# Side-chain preferences of a minibinder against an RNase H type-1 domain protein

A lone tryptophan sits on a β-strand near the amino terminus of the target, an RNase H type-1 domain-containing protein from Omphalotaceae. A 64-residue minibinder was varied against this protein. All structures and binding effects were computational predictions, with no experimental measurement behind them.

Target sequence: MGFWVCRGGKMLGYQCVVPGDATEPIFYFEALTVVSAILYAIEIPSVHRVFVFTDNTNTVDMFHSLKAKQLYNPLLLTVVDHAIRSSVQFRVGHIPGEENGIADALSRFDYVRILQLAPSIEIYNFTPPQLVLGAEKL

Starting binder sequence: MRVAIFVELDPDGELDVIPFQERDEEAARRRIRRFAREFFGDDIEVEPASLPGFPFPPFTVRKR

The two are predicted to dock like this:
């Protein structure tokens, strides 16, 4: 999983490994990455609006409608609850996969490609919120 | 697993840098205007921004 952000004229990249034995669909981890990014942004001082772009149109549709199958509901509830508590608005929009190279390279831990695309990026790890680890909540 | 995230800081109705990975500056500007219009309406200003090391033209969006 990978996301990146611009803050104070800097590019900041965040990455997390998806376990090789994970049973959840790829879509679950794409949605979990969006949730992780929104929760990160909510903690930024003075943030009122958060834009998240993803190359998965089903993820865009889920966060636009705020409707999802049972597996994904904990993800929506977590982000909506935090956004309300913090008085932050968020929107998820679509970008083509060919325009998402930095995040793709981050998600693959492909440091050669990351630095080719974004030479000045600072790279960190992130931990997804525990409350959204899927079936454990059911 | 492939999420591009552009986080905006908006302390007073000003959008921070929105660095789309779009090589065509005019196409990027049109996409940014369309996207920002959904949140702020038609009264917006889109200006080029600076993001060192980013290979595409970044923009700032401001509500008038």
């Amino acid at each position: 999983m990978g996301f990146w952000v611009c803050r104070g004229g800097k590019m900041l990249g965040y990455q997390c490994v998806v376990p090789g034995d994970a049973t959840e669909p790829i879509f679950y981890f794409e949605a979990l990455t969006v949730v992780s990014a929104i929760l990160y942004a909510i903690e930024i001082p003075s943030v009122h609006r958060v834009f998240v772009f993803t190359d998965n149109t089903n993820t865009v549709d889920m966060f636009h409608s705020l409707k999802a199958k049972q597996l994904y509901n904990p993800l929506l509830l977590t982000v909506v609850d935090h956004a309300i508590r913090s008085s932050v608005q968020f929107r998820v929009g679509h970008i083509p996969g060919e325009e998402n190279g930095i995040a793709d390279a981050l998600s693959r831990f492909d440091y050669v490609r990351i630095l080719q695309l974004a030479p000045s990026i600072e790279i960190y790890n992130f931990t997804p919120p525990q409350l959204v680890l899927g079936a454990e909540k059911l | 697993m492939r999420v591009a995230i552009f986080v905006e800081l908006d302390p007073d109705g000003e959008l921070d840098v929105i660095p789309f990975q779009e090589r065509d500056e005019e196409a990027a500007r049109r996409r940014i205007r369309r996207f920002a219009r959904e949140f702020f309406g038609d009264d917006i200003e889109v200006e080029p921004a600076s993001l060192p090391g980013f290979p595409f033209p970044p923009f700032t969006v401001r509500k008038r």

Every mutation was made in the binder, and each candidate was built on and compared with the running best. The starting design, which could not be placed reliably on the target, first held that role.

## The binder's strand, helix and loops

Binding was evaluated for F6M, E38R and F39W, which together were predicted neither to help nor to hurt. They exchanged large hydrophobic side chains in the strand and helix and reversed a helical charge. The binding mode remained uncertain, and the starting design was retained.

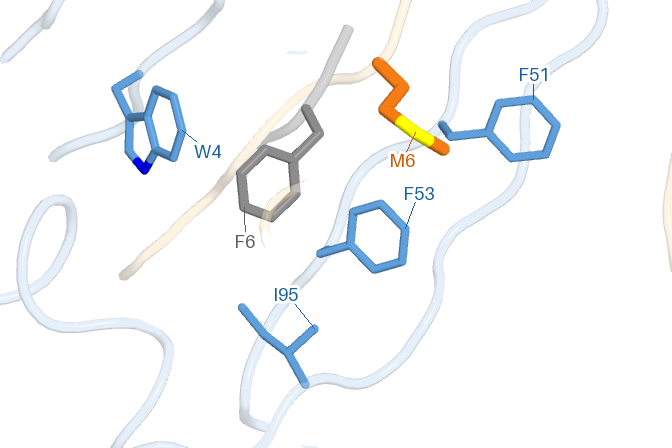
F6M is shown with the old side chain in gray, the new one in orange and target W4, F51, F53 and I95 in blue. Throughout, dashed lines are the polar contacts of just the one model drawn; only those that persist from model to model count as bonds in the text.

Two loop changes were made next: M1F and P55D. The predicted outcome was a decline, and both were dropped. One added an aromatic ring and the other replaced a rigid proline with an acid, but no dependable contacts were available to explain the result.

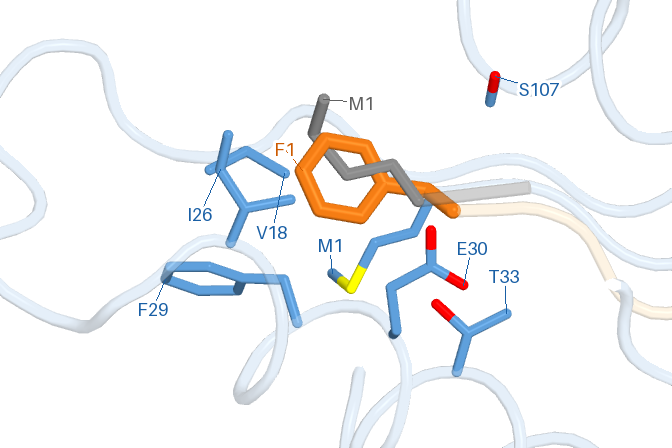
M1F is shown with target residues including I26, F29 and E30.

For P19I, Q21I and G53S, the binding outlook was likely negative. These loop mutations added branched hydrophobic groups and removed a flexible glycine without producing a well-defined complex. They were discarded.

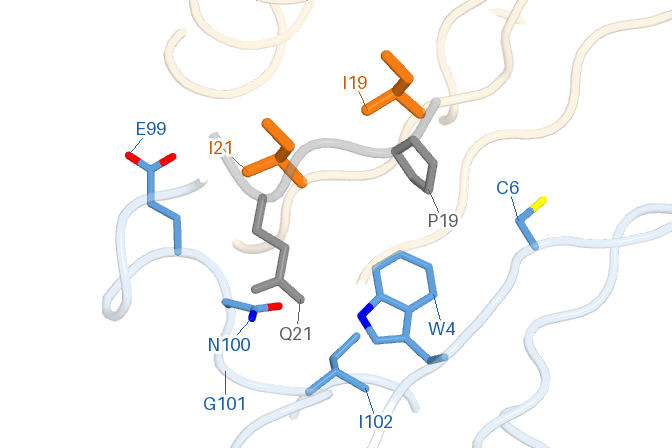
P19I and Q21I are shown with target W4, C6 and E99 to I102.

Binding was evaluated for M1N, V7L, Q21H and L51Q, which were predicted to hurt it and were not kept. The amino terminus and a later loop became more polar and a strand residue grew, while the binder's placement stayed unresolved.

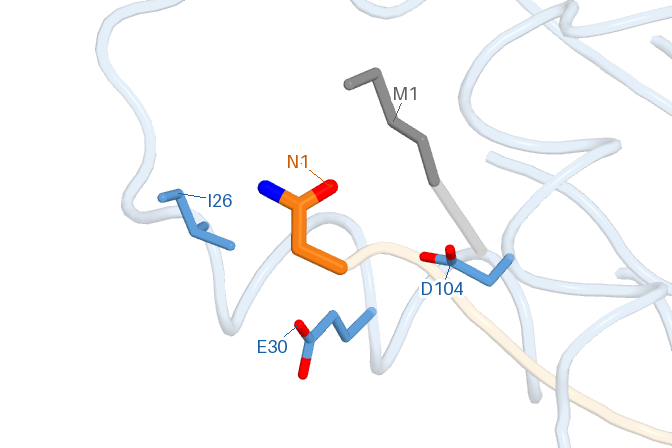
M1N is shown near target I26, E30 and D104, with the old binder overlaid on the new pose.

The next candidate carried M1R, V7L, L15I and F35Y. The computed outcome was essentially no change. A terminal charge and modest alterations to strand, loop and helix left the interface undefined, and the running best stood.

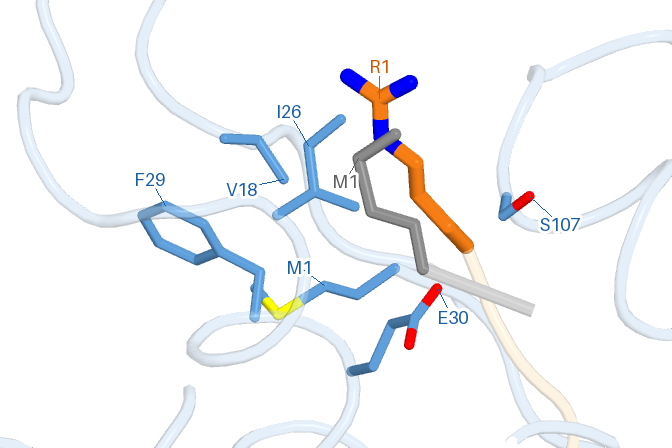
M1R is shown with target residues including I26, F29, E30 and S107.

The outlook for F6Y, E8Y, F35L and E38I was likely negative. Placing tyrosines on the strand and aliphatic residues on the helix gave no trustworthy pose, and the set was rejected.

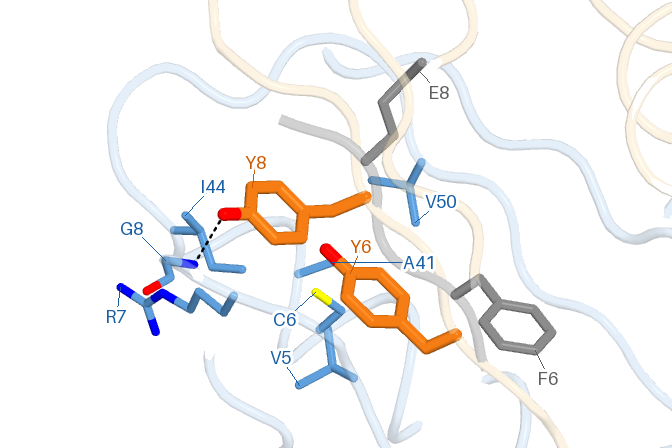
F6Y and E8Y are shown with target residues including V5, R7, A41 and V50.

Testing L15Y, Q21A and F39M gave a predicted loss in binding. A loop gained an aromatic ring, the helix lost one and position 21 shrank, again without interpretable contacts. The starting design remained the running best.

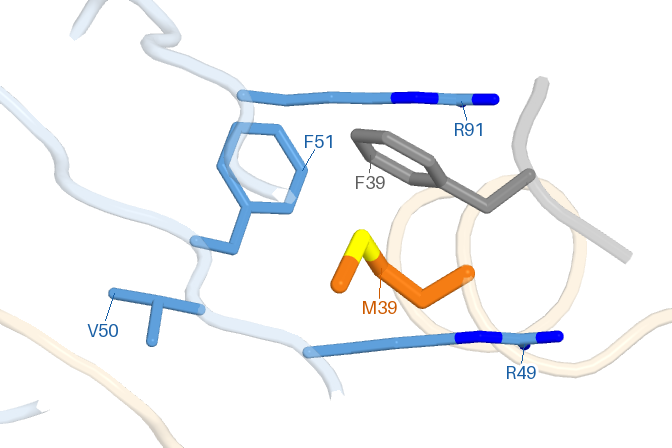
F39M is shown with target R49, V50, F51 and R91.

## The binder's first strand and neighboring loops

Four changes were made to the binder: R2S, V3R, D10F and P11E. The predicted outcome was an improvement, and this candidate became the running best. A pose could now be assigned, with binder S2 and R3 grazing target E30 and S107. Further along, F10 lightly met target S46 and V47, and E11 rested against target S46. Removing proline may have favored strand pairing, since proline lacks a backbone NH, although no mutation was tested alone.

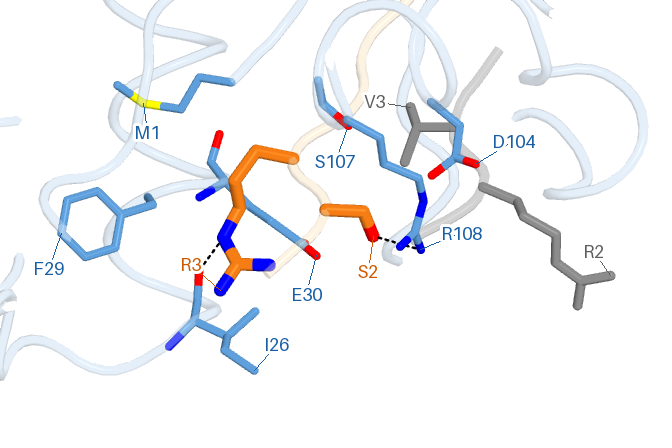
R2S and V3R are shown near target residues including E30, D104 and S107, with the old binder overlaid on the new pose.

R3I with P19I had a likely negative outlook and was set aside. Binder R3 had made only glancing contacts, whereas P19 had lain against target W4, a favorable pairing of proline and aromatic rings. The pose became uncertain, and either substitution could have been responsible.

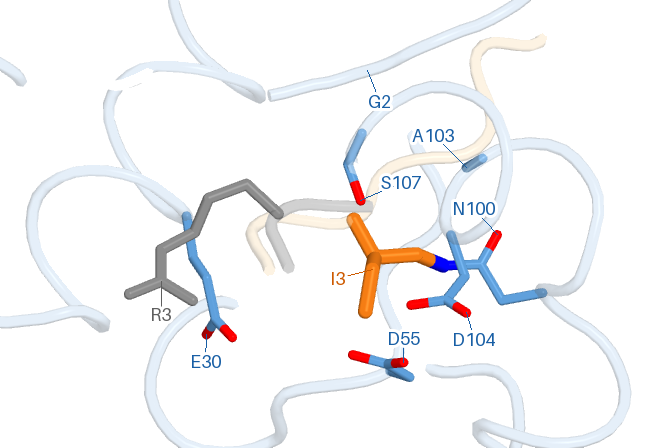
R3I is shown with target residues including E30, D55, D104 and S107.

Binding was evaluated for A4G, E8W and Q21E, which were predicted to help and were carried forward. Binder A4 had only brushed target N100, whereas G4 made a backbone hydrogen bond to it. E8 had lacked a steady partner, but W8 lay against target F51 and F53 and paired its backbone with the former.

Binder Q21 had contacted target E99 and hydrogen-bonded to its backbone. E21 extended the contact to target G101 and I102 and bonded to their backbones instead, as suits a carboxylate near the exposed NH groups at the start of a helix. Binder I5 also gained backbone pairing with target W4. The mutations' separate contributions were not resolved.

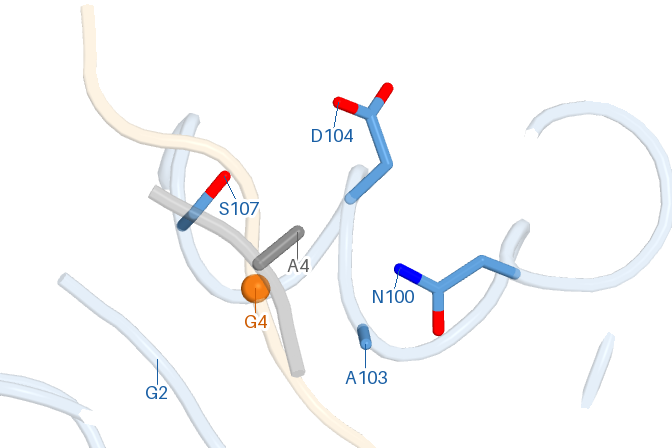
A4G is shown with target G2, N100, A103, D104 and S107.

The binder then received I5V and F6L. The computed outcome was an improvement, and both were adopted. V5 kept the backbone pairing with target G2 and W4, gave up target V34 and A37, and reached target F53. L6 preserved the contacts of F6 with target W4 and F53. Elsewhere, binder F20 met target I95, while R3 lost a salt bridge to target D55 and gained a backbone hydrogen bond to target T33. The smaller side chains may together have let the strand seat more comfortably.

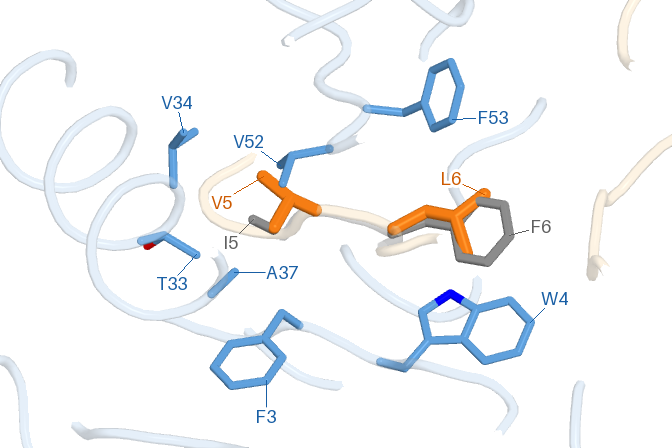
I5V and F6L are shown with target residues including F3, W4, T33 and F53.

For L9I, F10D and E21D, the predicted outlook was strongly negative, and none was kept. Binder L9 had nestled among target V5, R7, A41 and V47, F10 had paired with target R49, and E21 had bonded to the backbone of target G101 and I102. No reliable pose survived. Altered branching, a lost ring or the shorter reach of aspartate could each have contributed.

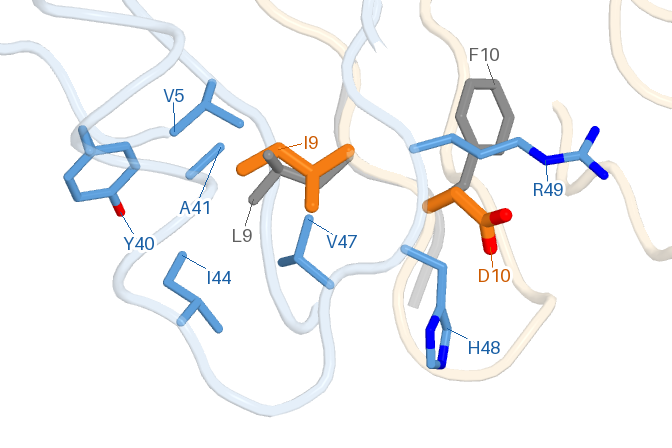
L9I and F10D are shown with target residues including V5, A41, V47 and R49.

Binding was evaluated for S2A, V5I, W8E and E21D, which were predicted to hurt it severely and were discarded. The set removed the hydroxyl of S2, which had hydrogen-bonded to target N100, enlarged V5, shortened E21 and put a charge where W8 had covered target F51 and F53. The pose was again lost. E21D was common to this candidate and the preceding one, but was never isolated.

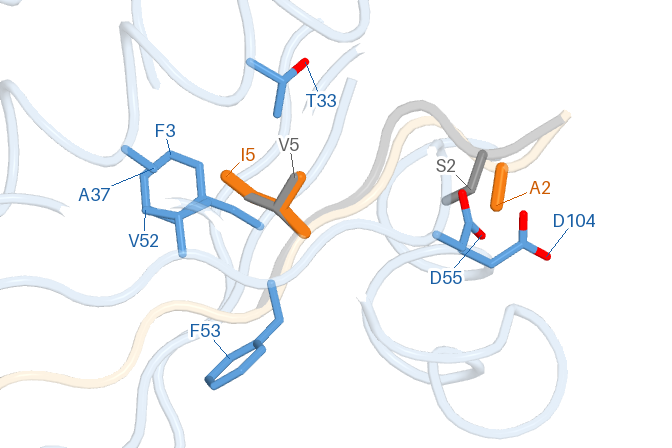
S2A and V5I are shown with target residues including F3, T33, V52 and D104.

The next changes were L9Q, E11H and P55I. The predicted outcome was a large decline, leaving the running best in place. Glutamine brought polarity to the largely hydrophobic seat of L9, and histidine removed the acid that had formed a salt bridge with target R7. Binder P55 had lain against target L117. With the complex no longer defined, these possible causes could not be separated.

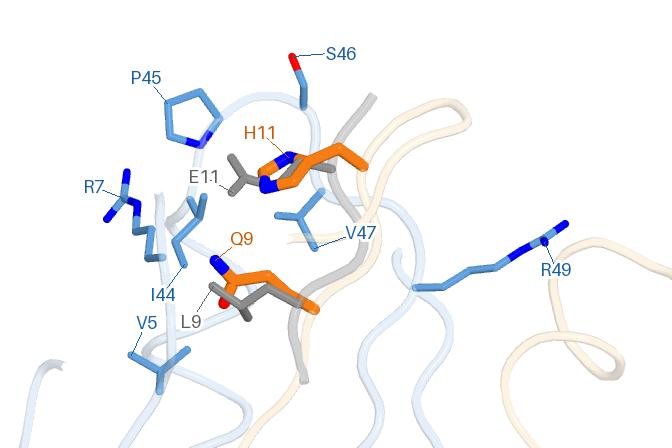
L9Q and E11H are shown with target residues including V5, R7, S46 and V47.

## The target's E99 region and central sheet

E22I had a likely positive binding outlook and became the running best. Binder E22 had placed its negative charge close to target E99, whereas isoleucine simply packed against that residue. Because this was the only mutation, the gain belonged to it and plausibly reflected relief of charge repulsion.

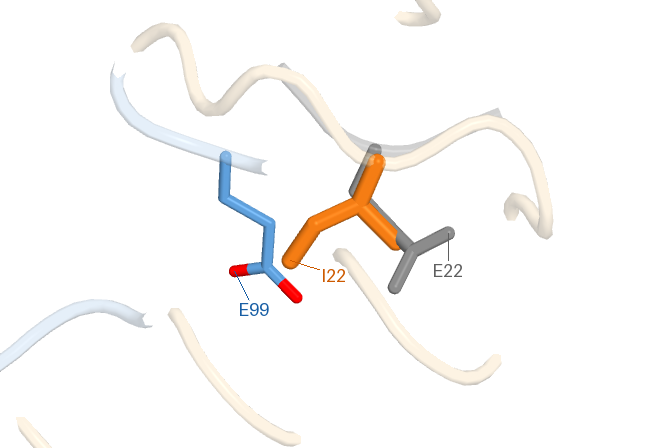
E22I is shown with target E99.

Binding was evaluated for V7I and F35Y, which were predicted to hurt it and were not retained. I7 kept the contacts of V7 with target F3, W4 and V5 and added target A37, Y40 and V52. Y35 stayed on target F51 and F53 and gained a hydrogen bond to the backbone of target H94. Binder F54, however, lost touch with target I102. The added bulk may have shifted the binder, but the contacts did not clearly explain the decline.

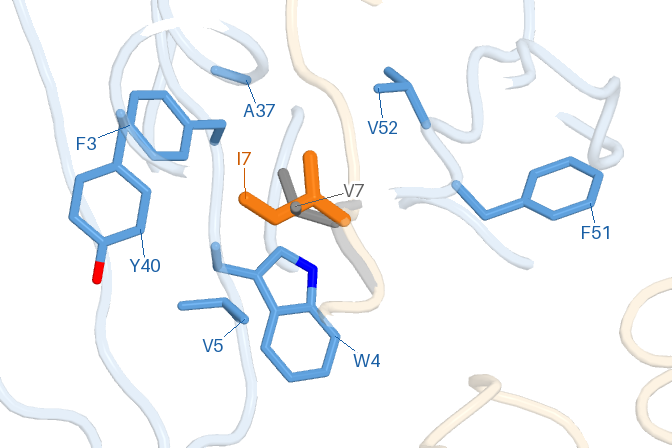
V7I is shown with target residues including F3, V5, A37, Y40 and V52.

Another candidate combined R3K, F10V, E11D and F39E. The computed outcome was a steep decline, and it was rejected. K3 formed a salt bridge with target D55, which R3 was no longer reaching, and V10 extended the backbone pairing to target H48. The shorter D11, however, lost the salt bridge to target R7. F39 had spanned target R49 to F51 and Q89 to R91, whereas E39 contacted only F51 and R91, forming a salt bridge with the latter. The new polar interactions apparently did not make up for these losses.

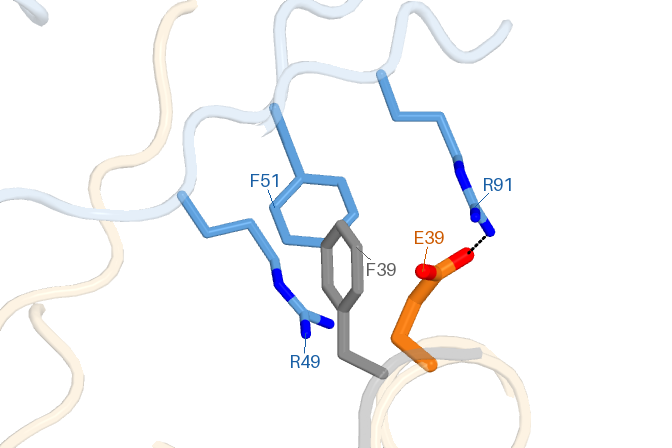
F39E is shown with target R49, F51 and R91, with the old binder overlaid on the new pose.

For I22R, the outlook was likely negative, and isoleucine was kept. Arginine maintained the contact with target E99 and added a salt bridge, but binder L51 lost target M11 and binder F54 lost target I102. Isoleucine had thus outperformed both an acid and a base, suggesting that an uncharged side chain suited this position better than charge pairing did.

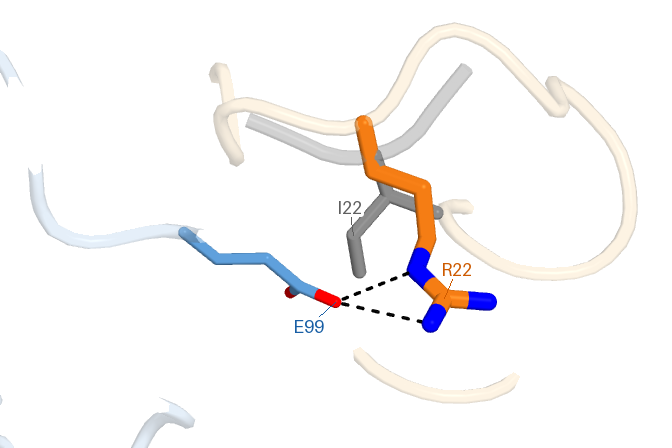
I22R is shown with target E99.

## The complex as a whole

The best design was the E22I candidate, which also carried R2S, V3R, A4G, I5V, F6L, E8W, D10F, P11E and Q21E. Its interface was modelled with confidence, and its predicted binding was far better than that of the start.

Final binder sequence: MSRGVLVWLFEDGELDVIPFEIRDEEAARRRIRRFAREFFGDDIEVEPASLPGFPFPPFTVRKR

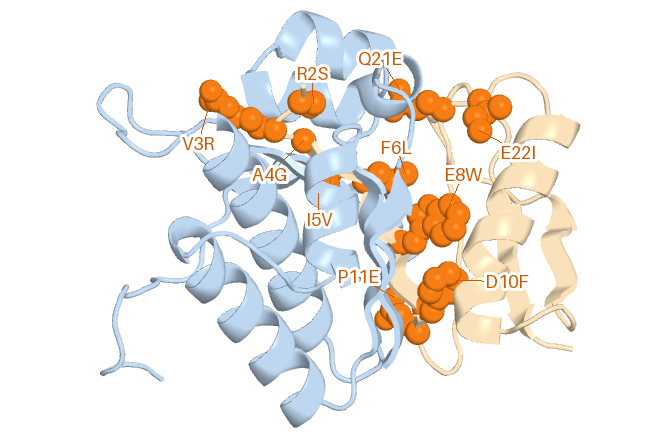
The final complex is shown with the target in pale blue, the binder in pale orange and side chains differing from the start as orange spheres.

The predictions favored a binder strand, spanning positions 5 to 10, that paired its backbone with target G2 and W4 on one side and target R49, F51 and F53 on the other. The preferred side chains were compact and aliphatic at binder positions 5, 6, 7 and 9, and aromatic at 8 and 10. Binder F35 and F39 added helical cover over target F51, while P19 and F54 lay against target W4. Most of these preferences came from grouped mutations and remained tentative individually.

Around this core, the models favored full-length glutamates at binder position 11, for target R7, and at position 21, for the backbone of target G101 and I102. Position 22 did best with an uncharged, hydrophobic residue beside target E99. The predictions argued against shortening those glutamates, placing polar or charged groups at binder positions 8, 9 or 39, and accepting extra contacts or salt bridges at the expense of existing packing.